# A nanobody against the helix and strand edge of a thioesterase-like protein

A tyrosine on a helix is the landmark of this site on the acyl-coenzyme A thioesterase 13-like protein of Rhagoletis zephyria. To one side lies a hydrophobic patch bordered by the N-terminal strand, and to the other the helix runs out into a loop. Nothing here rests on binding measurements: every structure and every effect is predicted.

Target sequence: MQIHFKAAPEHLNRGGFLHGGFTATIVDIVTTYALMSQPCQPGVSVDLHVTYLKAAKEGDDIFVAANTLRTGKKLAFIECVLQKHDGTIIVKGCQTKFIDL

Starting nanobody (VHH): QVQLQESGGGLVQAGDSLRLSCAASGRTSSLEMAGWFRQAPGKEREFVAGINLRFGLAHYADFVKGRFTISRDNVKNTVYLQMNSLKPEDTAVYYCAASPEDGKYAREENYDYWGQGTQVTVSS

In silico complex, binder last:
Amino acid sequence: MQIHFKAAPEHLNRGGFLHGGFTATIVDIVTTYALMSQPCQPGVSVDLHVTYLKAAKEGDDIFVAANTLRTGKKLAFIECVLQKHDGTIIVKGCQTKFIDL
Amino acid sequence: QVQLQESGGGLVQAGDSLRLSCAASGRTSSLEMAGWFRQAPGKEREFVAGINLRFGLAHYADFVKGRFTISRDNVKNTVYLQMNSLKPEDTAVYYCAASPEDGKYAREENYDYWGQGTQVTVSS
């Protein structure tokens, strides 16, 4: 499954970066999508780390890839990358989730 | 509760484009995800594309390969499927679906509301 969105003016701050809150929410949502491909509950967030690397322009196609790195009994670890069409990485994220329910 | 109505289907030639629309009415503010499924004669219904309505995150089946684009207009409560480079294999009834819960987009059981479907026929 391929995940994508188009950068719009409401997604960008004045410096041309994705808004911090919007981006953190995307990372949270997409890493949860990746975890739900596993036979486990979506869990609750323990921590969320987002690194803002490069700007995006209005109209850029942003592709989102997430991978579950490890699923233990209580904790799951998921990573996420946002890239432009040309492969430029603009955001890296990761999340730890508590899944013992 | 929520009613979904598809439109935009029809008969086209291979290589043509079509845009499908799915208009939602009723308690639409509760919806969190929408999707398009299709069913060809004699086949199981299959996921085509889905969208997170709040953030516009689009999800595509692998066979789409960039040919289709899902979008939404939350002011009009409408979801679109732009289908380009159509092939005879795309001939199917296309169904719009929606749910008040964000979830696994390719799973039919995660969608609470369904339209009646619109026929798309692609001739060679």

Numbering is sequential along each chain, not by an antibody scheme. Every target residue discussed is numbered 40 or below, and every binder residue 52 or above.

At the start, the landmark, Tyr33, forms hydrogen bonds with the binder's Asn52 in CDR2 and Asp102 and Tyr105 in CDR3. The binder's Phe55 and Leu57 cover the hydrophobic patch, Ala58 and His59 follow the strand, and Lys104 reaches the target's Met36. Each design is made from the template, the best binder so far, and compared with it.

## The hydrophobic patch and the face of the helix

Following Leu57His, the binder is predicted to bind the target much more weakly. Leu57, in CDR2, nestles among the target's Ile3, Phe5, Ile26 and Ile29. The histidine design yields no reliable pose, so its contacts are unknown, but a polar ring probably finds little to satisfy it among these hydrocarbon side chains.

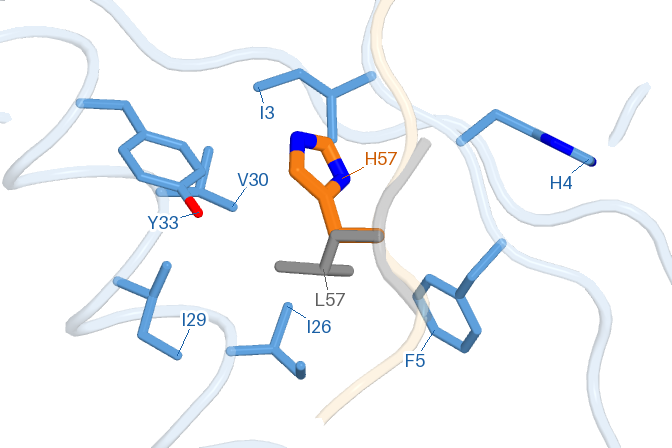
Leu57His overlaid on the template's pose near target Ile3, Phe5, Ile26 and Ile29, with the old side chain gray, the new one orange and target residues blue. Dashes in these pictures mark polar contacts in a single prediction; the description keeps to bonds found in a majority of the models.

Introducing Gly103Met into CDR3 raises the predicted affinity, and this design becomes the template. The glycine only grazes the target's Tyr33 and Met36, and the methionine makes no lasting contact, so direct packing does not explain the gain. Contacts shift elsewhere: the binder's His59, for example, gains a hydrogen bond to the Gln2 backbone, while Tyr105 loses its bond to Tyr33. Replacing a flexible glycine may change how the loop settles.

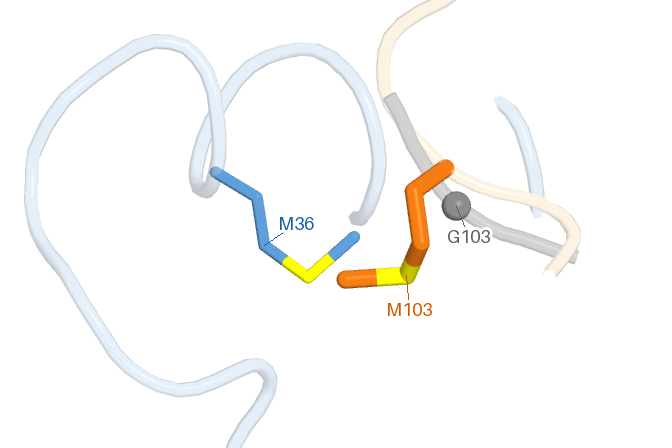
Gly103Met, shown with target Met36.

Asp102Tyr renders the binder far less potent at binding in the prediction. The CDR3 aspartate both lies against Tyr33 and hydrogen-bonds to it. Tyrosine touches Tyr33 and Ile29 but loses that bond, as the binder's Phe55 loses a backbone bond to His11. Added hydrophobic contact seems a poor substitute for a carboxylate placed to accept the target's hydroxyl hydrogen.

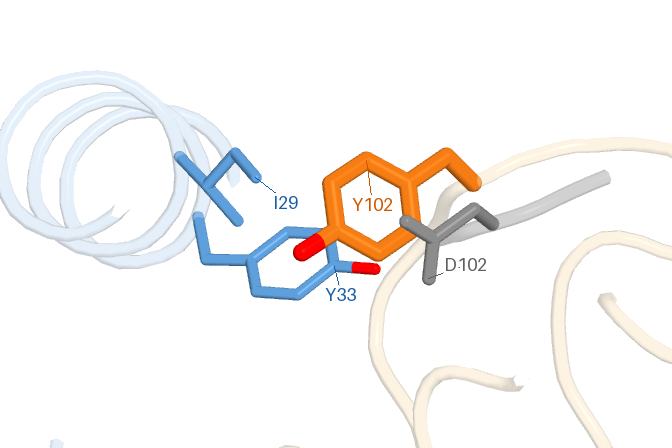
Asp102Tyr, shown with target Ile29 and Tyr33.

Predicted binding with Met103Leu holds, and the template keeps methionine. Neither side chain stays in contact with the target, which fits their being interchangeable. The backbone bond from the binder's Phe55 to His11 disappears at no evident cost.

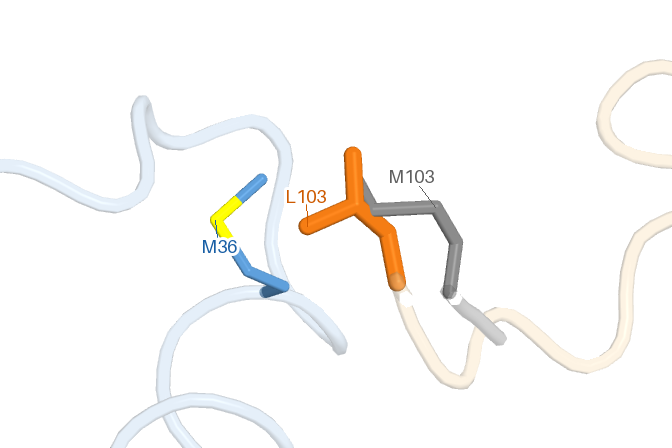
Met103Leu, shown with target Met36.

The short version for Leu57Glu: likely much worse binding. In this template the leucine rests against the target's Ile3, Phe5 and Ile26, whereas the glutamate design cannot be placed with any certainty. Burying a charge there would mean stripping away its water with no partner to compensate, a plausible reason for the loss.

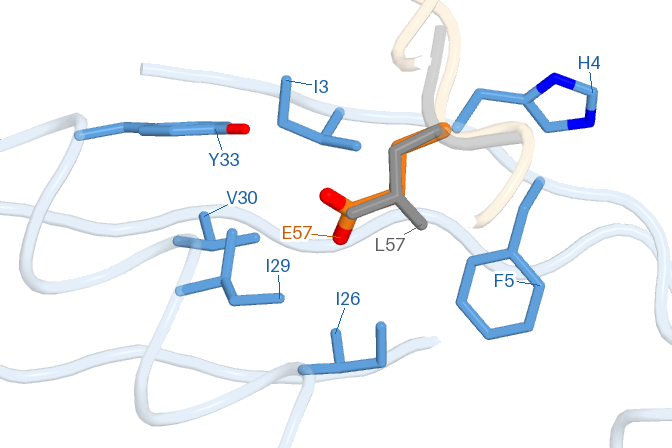
Leu57Glu overlaid on the template's pose near target Ile3, Phe5 and Ile26.

## Where CDR3 meets the helix and strand

Following Lys104Trp, the binder is predicted to bind much more strongly, and the mutation joins the template. Lysine lies along the target's Met36 and Ser37 and hydrogen-bonds to the Met36 backbone. Tryptophan gives up that bond but keeps both neighbors and extends to Met1 and Tyr33. Its broad ring bridges strand and helix, probably burying more nonpolar surface. The binder's Tyr105 also regains its bond to Tyr33.

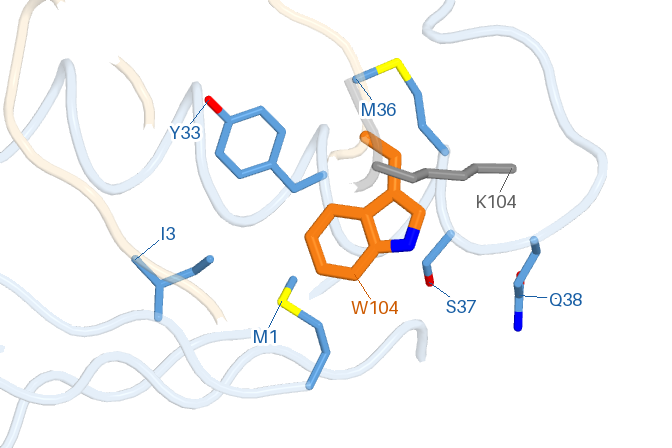
Lys104Trp, shown with target Met1, Tyr33, Met36 and Ser37.

Introducing Asp102Tyr into this new template lowers the predicted affinity. The tyrosine now only brushes Tyr33, and the binder's Phe55 loses contact with Ile26. The aspartate's hydrogen bond is missing in both backgrounds, which strengthens the inference that this position needs its small polar partner for Tyr33.

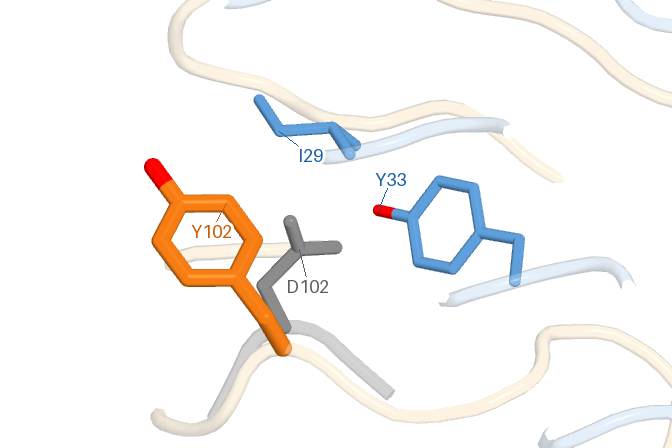
Asp102Tyr in the Trp104 template, shown with target Ile29 and Tyr33.

Tyr105Arg is predicted to render the binder far less potent. The CDR3 tyrosine sits against the target's Tyr33 and hydrogen-bonds to it. Arginine leaves that ring and merely skims Met36, Gln38 and Cys40, while the binder's Trp104 and Arg107 lose contacts with Met36. The charged side chain appears both to uncover Tyr33 and to unsettle its own neighbors.

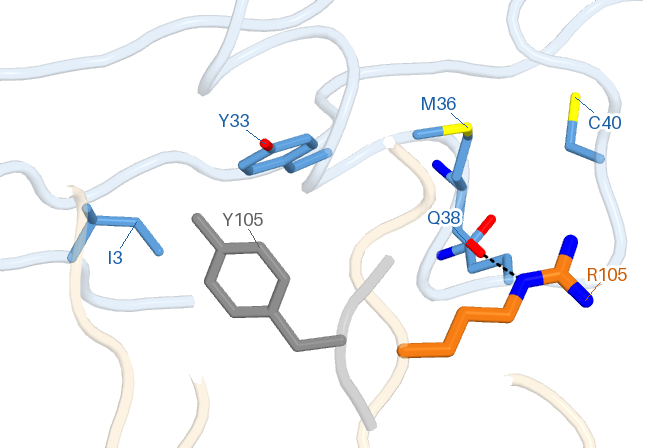
Tyr105Arg, shown with target Tyr33, Met36, Gln38 and Cys40.

## CDR2 over the hydrophobic patch

Predicted binding with Leu57Ile worsens sharply. Leucine spans the target's Ile3 and Phe5 on the strand and Ile26 and Ile29 on the helix. Isoleucine keeps only the helix side, and the binder's Phe55 loses Ile26. These isomers are similarly hydrophobic, so shape is the likely cause: isoleucine branches nearer the backbone and distributes its bulk differently.

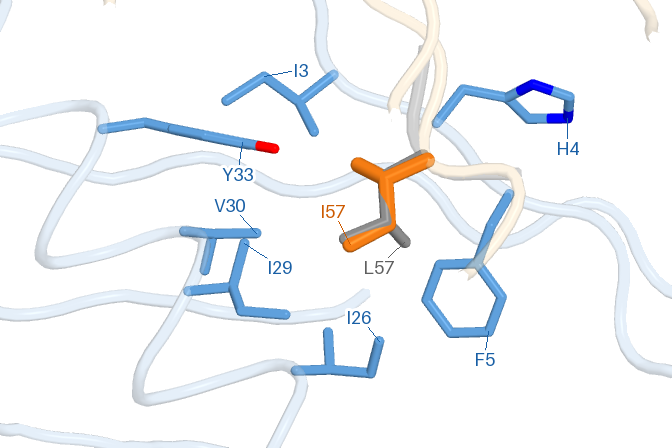
Leu57Ile, shown with target Ile3, Phe5, Ile26 and Ile29.

The short version for Gly56Ser: likely no change, and glycine stays. Either residue makes only glancing contact with the target's His4 and Phe5. Although it lies between the binder's Phe55 and Leu57, this position seems to have room for a small side chain without offering it a partner.

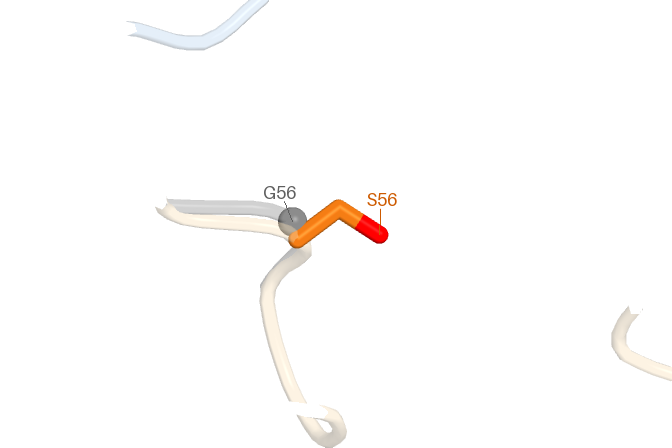
Gly56Ser, with no target residue close enough to be drawn.

## The end of the helix

Following Trp104Gln, the binder is expected to bind much more weakly. Glutamine still meets the target's Met36 and Ser37 but no longer reaches Met1 or Tyr33, and a new contact between the binder's His59 and Met1 does not make up for it. Glutamine covers much the same ground as the original lysine, suggesting that tryptophan's advantage is its wider nonpolar footprint.

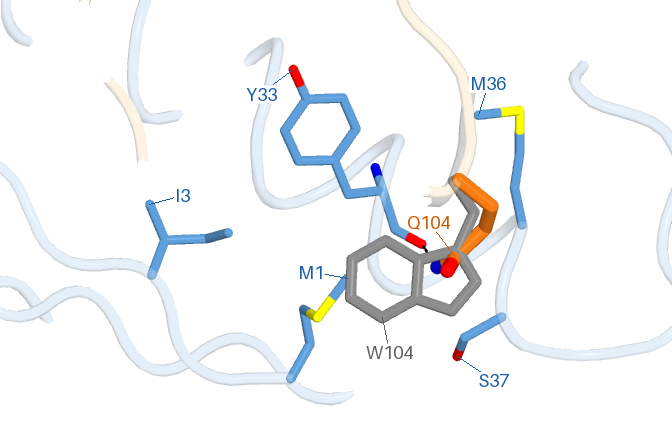
Trp104Gln, shown with target Met1, Tyr33, Met36 and Ser37.

Introducing Arg107Tyr into CDR3 raises the predicted affinity, and it is carried into the template. Arginine hydrogen-bonds to the backbone of the target's Met36, Ser37 and Gln38. Tyrosine retains only the Ser37 bond but lays its ring against Ser37 and Pro39, and the binder's Met103 now meets Met36. Aromatic rings sit well against proline, and this packing may outweigh polar bonds that must compete with water.

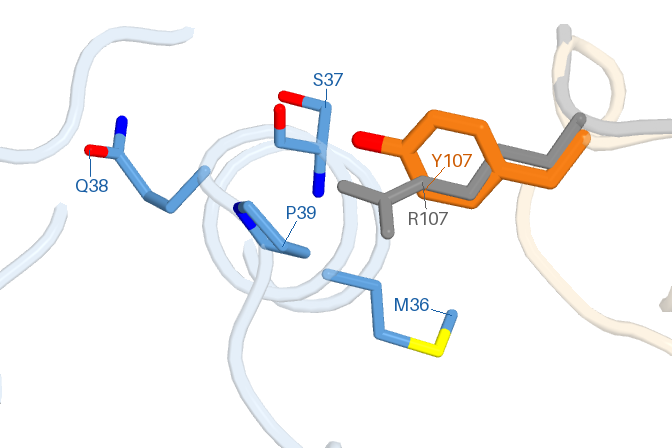
Arg107Tyr, shown with target Met36, Ser37, Gln38 and Pro39.

## Around Tyr33 and along the helix

Tyr105Met leaves the binder neither more nor less potent in the prediction, so tyrosine remains. Methionine keeps the contact with the target's Tyr33 without a hydrogen bond, although the binder's Tyr107 slips off Pro39. Set beside the arginine result, this suggests that covering Tyr33 matters more at position 105 than bonding to it.

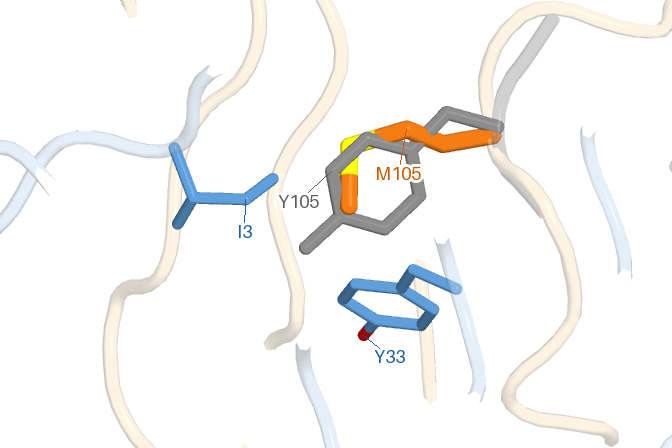
Tyr105Met, shown with target Ile3 and Tyr33.

Predicted binding with Asn52Thr falls steeply. The CDR2 asparagine hydrogen-bonds to Tyr33, while the shorter, branched threonine only leans on it. The effect spreads to CDR3: Asp102 loses its packing against Tyr33, Tyr105 its bond to that residue, and Met103 its contact with Met36. The amide probably helps organize the whole cluster around the target's tyrosine.

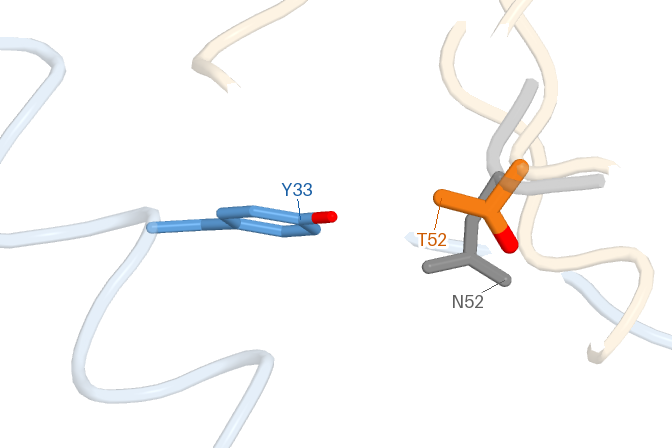
Asn52Thr, shown with target Tyr33.

The short version for Tyr107Ser: likely worse binding. Serine keeps a hydroxyl but makes no persistent contact, forfeiting both the bond to the target's Ser37 backbone and the packing against Ser37 and Pro39. It is presumably too short to reach the end of the helix, as arginine and tyrosine both do.

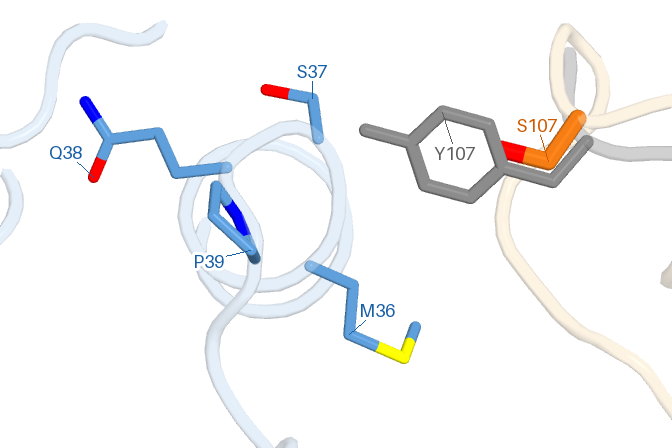
Tyr107Ser, shown with target Ser37 and Pro39.

Following Met103Leu in this later template, the binder is predicted to bind about as strongly as before, and methionine is again retained. Methionine now rests against the target's Met36, whereas leucine only grazes Met36 and Tyr33. That contact therefore seems to contribute little, in keeping with an indirect benefit from replacing the glycine.

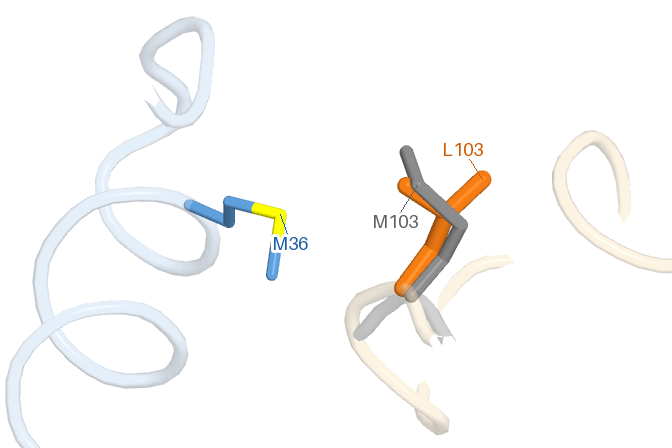
Met103Leu in the Tyr107 template, shown with target Met36.

## The strand edge

Introducing His59Arg into CDR2 greatly lowers the predicted affinity. Both residues hydrogen-bond to the target's Gln2 backbone and lie against Ile3, so the local contacts do not account for the drop. In CDR3, Met103 loses Met36 and Tyr107 loses Pro39. The longer, charged side chain may shift how the binder sits, but this is uncertain.

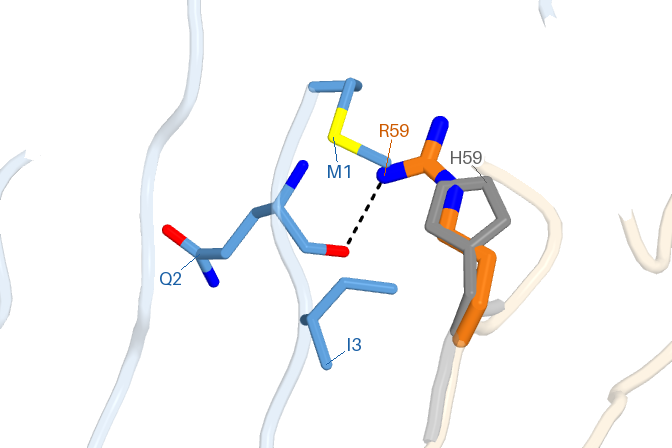
His59Arg, shown with target Met1, Gln2 and Ile3.

Ala58Leu leaves the binder's predicted potency about the same, and alanine is kept. Both residues pair backbone to backbone with the target's His4. Leucine adds side-chain contact with His4 to no clear benefit, so the main chain probably does the work here.

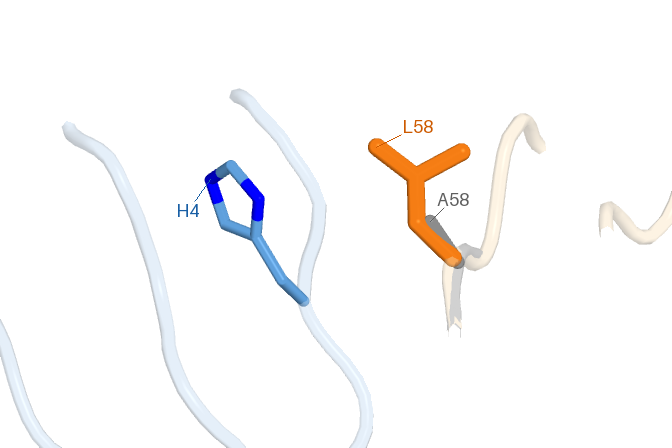
Ala58Leu, shown with target His4.

## What this target wants from a binder

The best design overall is Gly103Met + Lys104Trp + Arg107Tyr. It is predicted to bind far better than the starting nanobody, and its interface is modelled with confidence.

Final sequence: QVQLQESGGGLVQAGDSLRLSCAASGRTSSLEMAGWFRQAPGKEREFVAGINLRFGLAHYADFVKGRFTISRDNVKNTVYLQMNSLKPEDTAVYYCAASPEDMWYAYEENYDYWGQGTQVTVSS

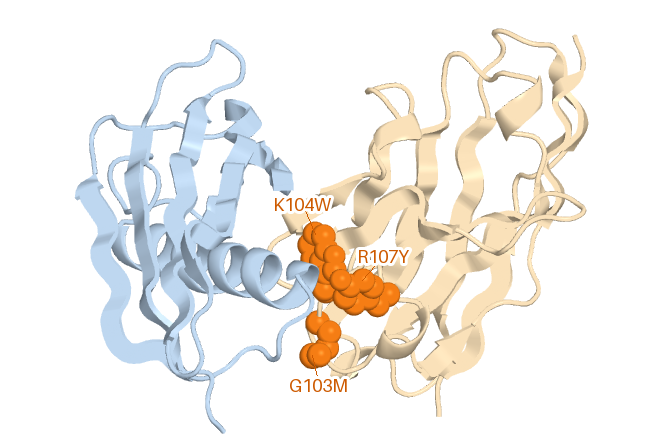
The final complex, with the target pale blue, the binder pale orange and the side chains that differ from the start as orange spheres.

The predictions favor precise polar partners for the target's Tyr33, supplied by the binder's Asn52 and Asp102, with an uncharged side chain such as tyrosine or methionine covering it from position 105. On the hydrophobic patch they favor leucine at 57, shaped to reach both strand and helix. The binder's Phe55 lies against Phe22, Thr25, Ile26 and Ile29, though no mutation tests its importance. Along the strand, the favored arrangement keeps His59 and the backbone pairing at 58.

Toward the end of the helix, the predictions favor aromatic rings: tryptophan at 104, bridging the target's Met1 and Ile3 to Tyr33, Met36 and Ser37, and tyrosine at 107, against Ser37 and Pro39. Position 103 takes methionine or leucine equally well, and 56 and 58 tolerate the substitutions tried.

The changes to avoid, on these predictions, are polar, charged or β-branched residues at 57, threonine at 52, tyrosine at 102, arginine at 59 or 105, and smaller polar side chains in place of the rings at 104 and 107.